A phenylalanine sits on a helix of the target, a DUF3788 family protein from Opitutae, offering an aromatic ring amid a run of charged side chains. The binder that faces it is a nanobody of 113 residues. Every outcome here is a prediction, drawn from complexes that are themselves modelled rather than measured.

The target: MPENAFVNCPVPPTEAGVAVALGSAKFVWDEFRATLVREKIADSQVWKTHSPKWGWSLRMLKKKRTIVWLSPGRGEFAALFILGARAVAAARAAKLPRAVVAALDGAPKYPEGTGLRLVVKSPRSLRALRQLATIKAAN

The starting nanobody: EVQLVESGGGVVQPGGSLRLSCVASRILDRGRGMAWYRQTPGNQRDWLATISSDGYTFYADSVKGRFTVSRDNAKNTVYLQMNSLRPEDTALYYCRDSTGDYWGQGTLVTVSS

Structure prediction before any mutation:
């Protein structure tokens, strides 16, 4: 689990602060958010923190439904999808990279769904992120 | 392997405007963004703005409302329109693509007060 770059921060991160933390991964962070808006998968975003020690995560929303949680680390970020049973079945039927399927197989299961977490460093992750966001939105 | 050349810097009075250009050696495809940075002496480069491959933009609070980033993919060019310039905008301005591998020489903007 990459350490959140904004632990013990009393206020939500700024765009410039995220840019400092992510370095070149900021490009992927921005491109993914742009994709979600362009494809109408998400329509708003809100920063949330559960506690100072957990840090801040960006909640990407369609209306009131969470599509994905984005947690900024240093040089990378984590994308967390909470997938219900229909979404998990759709993800297994899709042609996702083997590493993503393996992550899905090992993902913790919660009452609200399966917690699929991906660490994102480079543009290579964008295709899988887009596929998962589409699956989440449709299911 | 992508080379980026910044231009359009100069000397302007406070309140003035400049338009910077960043020309890329290759057409940037989908999945690539472009960003503008600036650097003052003795400091690290500060991120100012990103434009996504499909034209969505993101800005640092310090420039939001005054600066506009745009792209012309046919010309392999990204622009930074800088309005309402302030003395604190004096800096070397750099562009980058999503690879992040290269920093060019930059283009100098001086806002004299």

Residues are numbered sequentially along each chain, not by an antibody scheme. At the start, the binder's A35 and S98 rest against that ring, the target's F27. The binder's CDR2 loop follows the target helix from D30 to R38, and its framework residue W47 lies on the target's E15, A16, A19 and K26. Each mutant is compared with the reference, the best design so far.

What does Y56D do in the binder's CDR2? It ranks far lower. The tyrosine lies against the target's A34, V37 and R38, whereas the mutant has no reliable docked position. Aspartate could in principle pair with R38, but it is probably too short and polar to cover the alanine and valine.

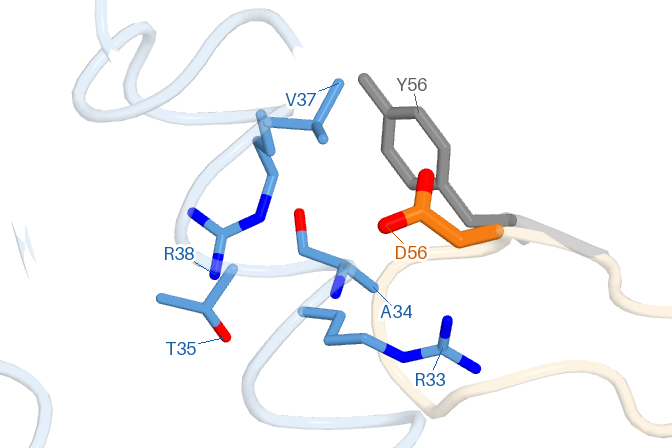
Y56D overlaid on the reference pose near the target's A34, V37 and R38, with the old side chain gray, the new one orange and target residues blue. Dashes in these pictures mark polar contacts in a single prediction; the discussion ignores those that don't recur across predictions.

How does S98W fare in CDR3? The modelled interface deteriorates sharply. Serine contacts the target's F27, and although a tryptophan might stack there, this mutant finds no convincing pose. The large ring may be hard to accommodate in the loop as it stands.

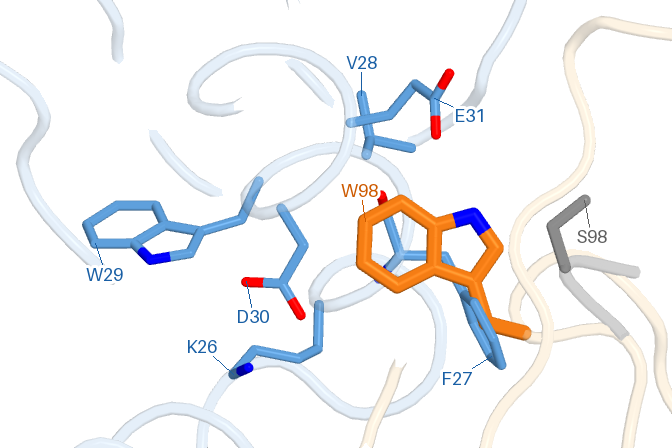
S98W overlaid on the reference pose, with the target's K26 through E31.

And D101K, a charge reversal in CDR3? It scores above the reference and takes its place. Neither side chain keeps a steady hold on the target, so contacts do not explain the gain. An effect on loop shape or overall charge is possible.

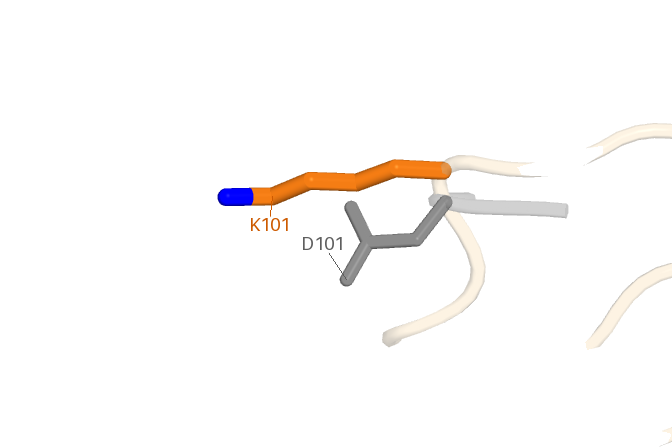
D101K, with no target residue near enough to draw.

What happens with D97H, also in CDR3? This mutant ranks much worse. Aspartate only grazes the target's F27, yet with histidine the complex cannot be placed with confidence. Perhaps the aspartate supports the loop's shape.

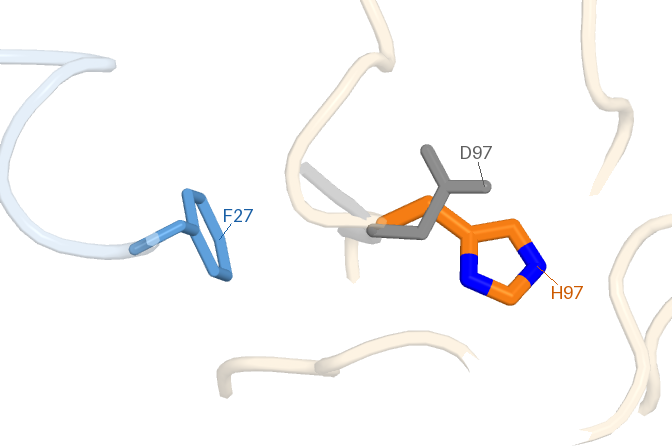
D97H beside the target's F27.

How does CDR2 respond to S53K+D54E? The pair scores well below the reference. Lysine keeps the backbone hydrogen bond to the target's E31 but replaces serine's side-chain hydrogen bond with simple packing. Glutamate, like aspartate, forms a salt bridge with the target's R38 while sitting near the like-charged E31. The lost bond is a plausible cost, though the two mutations cannot be judged separately.

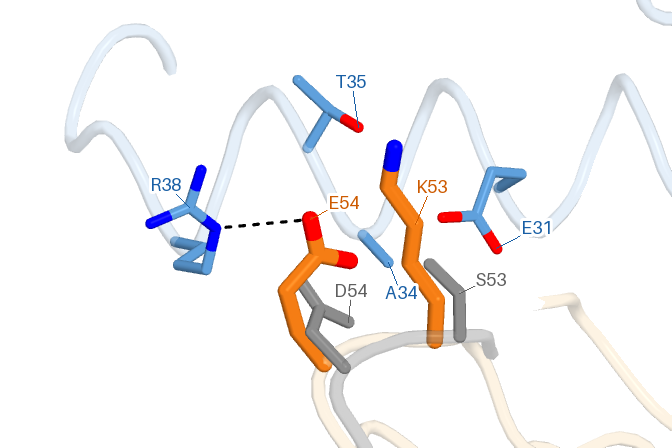
S53K+D54E with the target's E31, A34, T35 and R38.

What about R32F in CDR1? It is expected to be a much weaker binder. Arginine brushes the target's E31, while phenylalanine brushes F27 instead. Losing a positive charge near the glutamate may matter, but such faint contacts hardly account for the size of the drop.

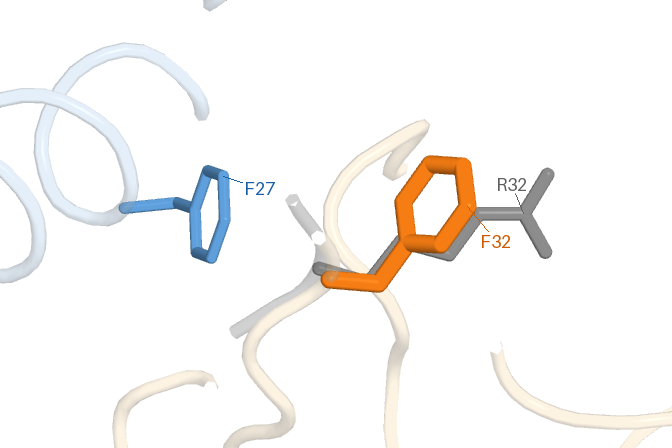
R32F beside the target's F27.

Where does A35Q+D97S, spanning CDR1 and CDR3, land? Far below the reference. Alanine sits against the target's F27 and aspartate skims it, but the mutant has no dependable pose. Glutamine could crowd the ring, or the loop could again miss its aspartate.

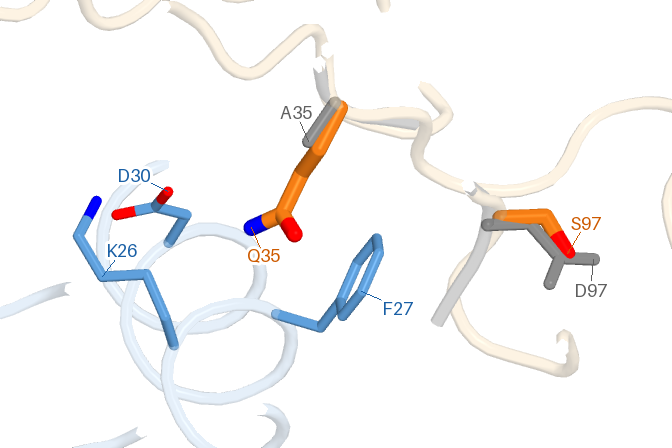
A35Q+D97S with the target's K26, F27 and D30.

What comes of F58W in CDR2? The modelled interface gets much worse. Tryptophan retains phenylalanine's contacts with the target's D30, R33 and A34, and also reaches E15. The extra reach brings no reward, possibly because the larger ring fits less comfortably.

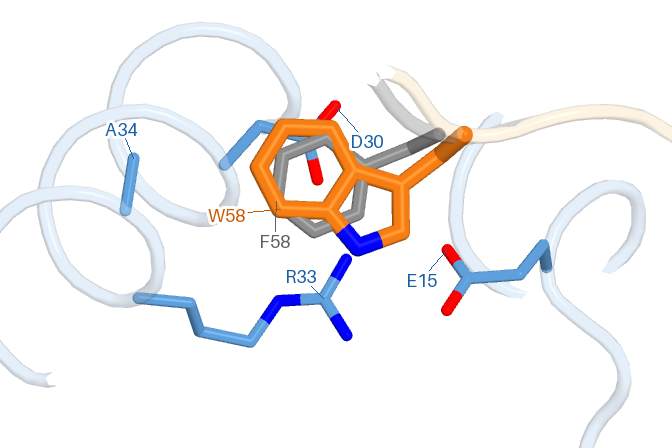
F58W among the target's E15, D30, R33 and A34.

How does the binder take Y56F, which removes just a hydroxyl? It ranks far lower. The ring still covers the target's A34, V37 and R38, although the binder's F58 slips off A34. The contacts show no clear role for the hydroxyl, but together with Y56D this suggests that the position needs the whole tyrosine.

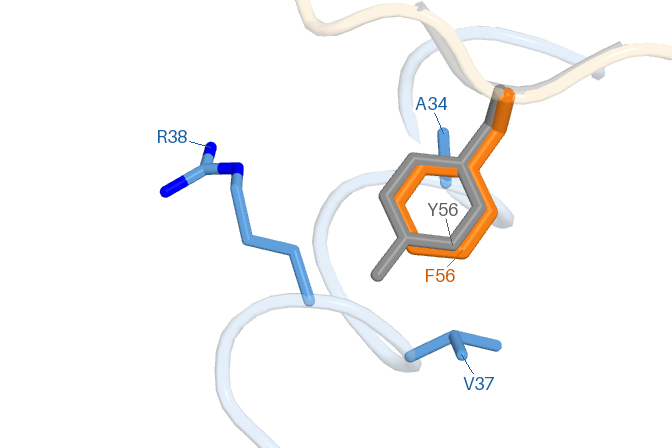
Y56F against the target's A34, V37 and R38.

What does Y59W+S98W do across CDR2 and CDR3? The modelled interface improves, and both mutations join D101K in the reference. W98 lies against the target's F27 and extends to P123, while the binder's R96 gains contact with the target's S24. W59, like the tyrosine before it, only skims the target's E15.

Ring and proline surfaces are natural partners for tryptophan, yet S98W alone ranked far lower in the starting design. Its effect therefore seems to depend on Y59W, D101K or both, and neither new tryptophan can take sole credit.

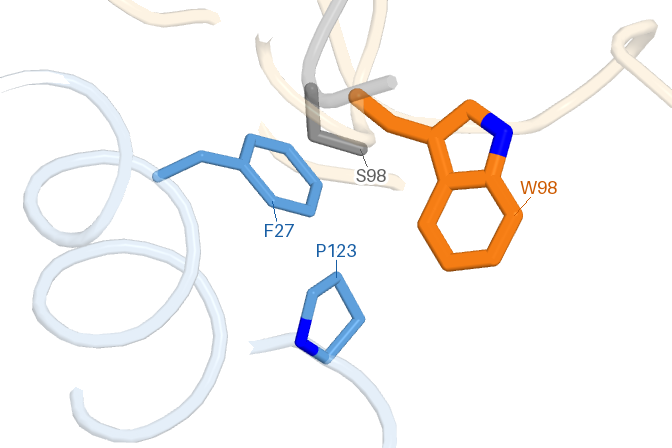
S98W with the target's F27 and P123.

How does F58H compare in CDR2? It scores far below the reference. Phenylalanine rests on the target's D30, R33 and A34, while the histidine mutant yields no trustworthy pose. With both a larger ring and a smaller, more polar one ranking poorly, the spot appears to favor phenylalanine's particular size and nonpolar face.

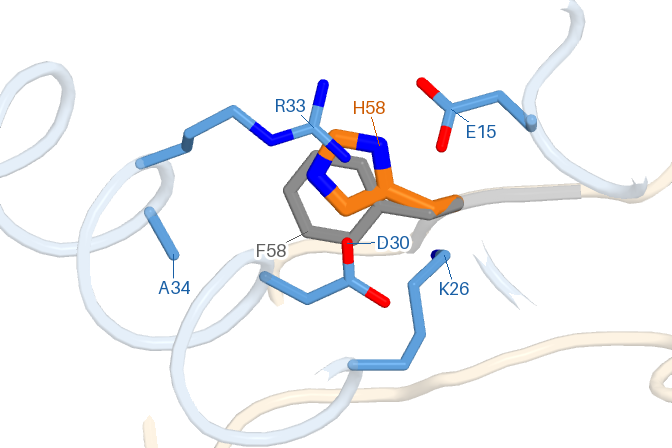
F58H overlaid on the reference pose, with the target's E15, K26, D30, R33 and A34.

And G100D in CDR3? The predicted binding is much weaker. Glycine lightly touches the target's S24, and with aspartate the docking becomes uncertain. The loop may need glycine's flexibility, or there may be no room for a charged side chain.

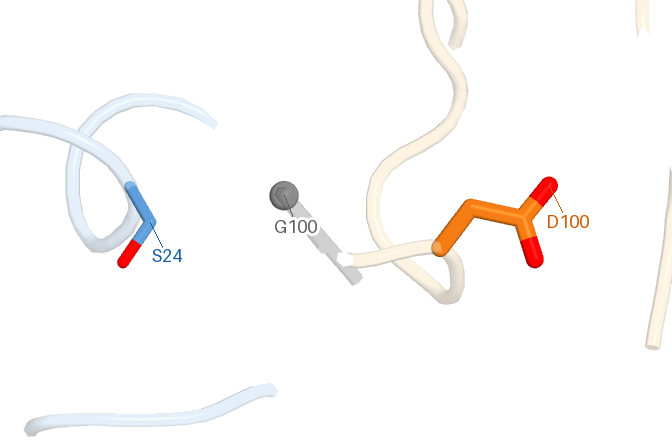
G100D overlaid on the reference pose beside the target's S24.

What is the effect of G31L+S52T, in CDR1 and CDR2? The mutant ranks about level with the reference, so neither mutation is kept. The binder's position 31 has no lasting target contact as glycine or leucine. At position 52, serine's glancing contact with the target's E31 and A34 becomes threonine's firmer packing on D30, E31 and A34, while the binder's F58 loses A34.

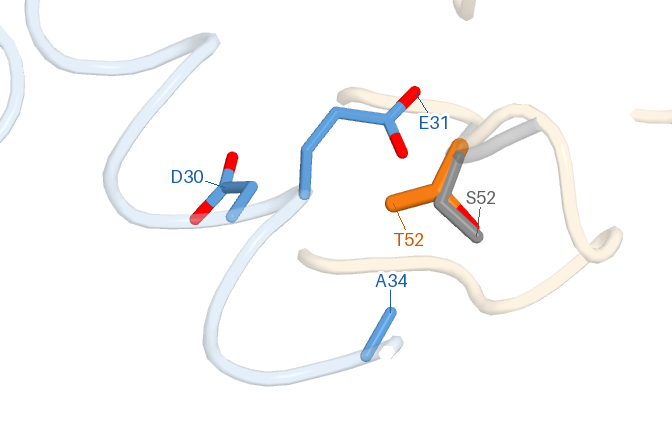
S52T with the target's D30, E31 and A34.

What follows from T50A+R96K, in CDR2 and CDR3? It ranks much worse, with no settled pose. In the reference, threonine hydrogen bonds to the target's D30 and arginine leans on S24. Alanine cannot make that bond, and lysine keeps the charge but lacks arginine's flat tip. Either change could be responsible.

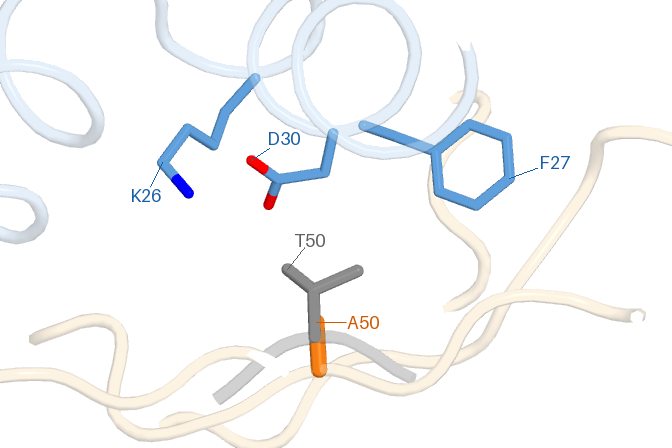
T50A overlaid on the reference pose, with the target's K26, F27 and D30.

How does S52T do on its own? It ranks higher and becomes the reference. Threonine again fits against the target's D30, E31 and A34, its added methyl probably filling a little space along the helix. G31L therefore seems to have cancelled this benefit in the pair. The binder's F58 again gives up A34, so that loss by itself is unlikely to explain the drop with Y56F.

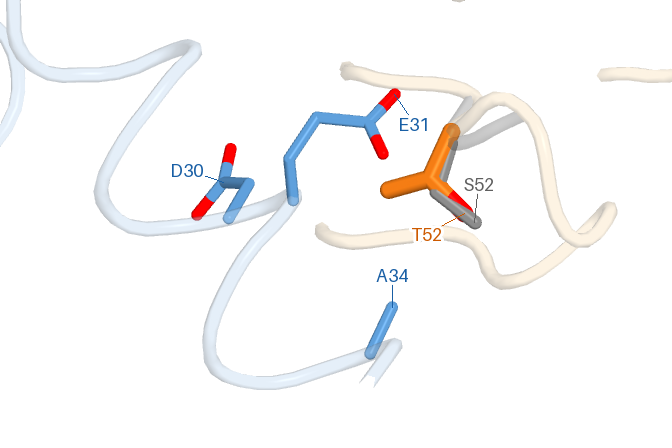
S52T alongside the target's D30, E31 and A34.

The best design overall carries S52T+Y59W+S98W+D101K. It ranks far above the start, and its interface is predicted with confidence.

Its sequence: EVQLVESGGGVVQPGGSLRLSCVASRILDRGRGMAWYRQTPGNQRDWLATITSDGYTFWADSVKGRFTVSRDNAKNTVYLQMNSLRPEDTALYYCRDWTGKYWGQGTLVTVSS

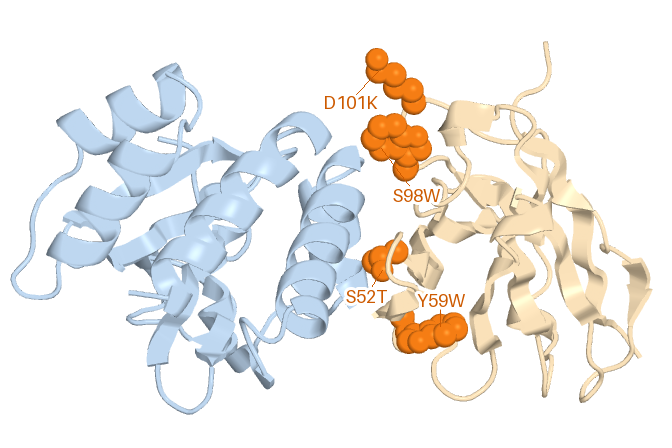
The final complex, with the target pale blue, the binder pale orange and side chains that differ from the start as orange spheres.

For this target, the predictions favor a CDR2 closely fitted to the helix. Small hydroxyl side chains face the acidic residues: the binder's T50 hydrogen bonds to the target's D30, its S53 bonds to E31, and its T52 packs against both and A34. The binder's D54 supplies a negative charge for the target's R38. Tyrosine is preferred at binder position 56, over the target's A34, V37 and R38, and phenylalanine at 58, against D30 and R33.

Around that core, the binder's W47, never varied here, covers the target's E15, A16, A19 and K26, and its R96 meets S24. Tryptophan at binder position 98 spans the target's F27 and P123, but is favored only in the company of W59 and K101.

The predictions argue against replacing the binder's Y56 or F58, even with similar rings, and against the substitutions tried at its R32, D97 and G100, however slight their contacts look. They also disfavor S53K+D54E, A35Q+D97S and T50A+R96K as pairs. Added contacts alone are a poor guide, so each mutation is best judged within the design that will carry it.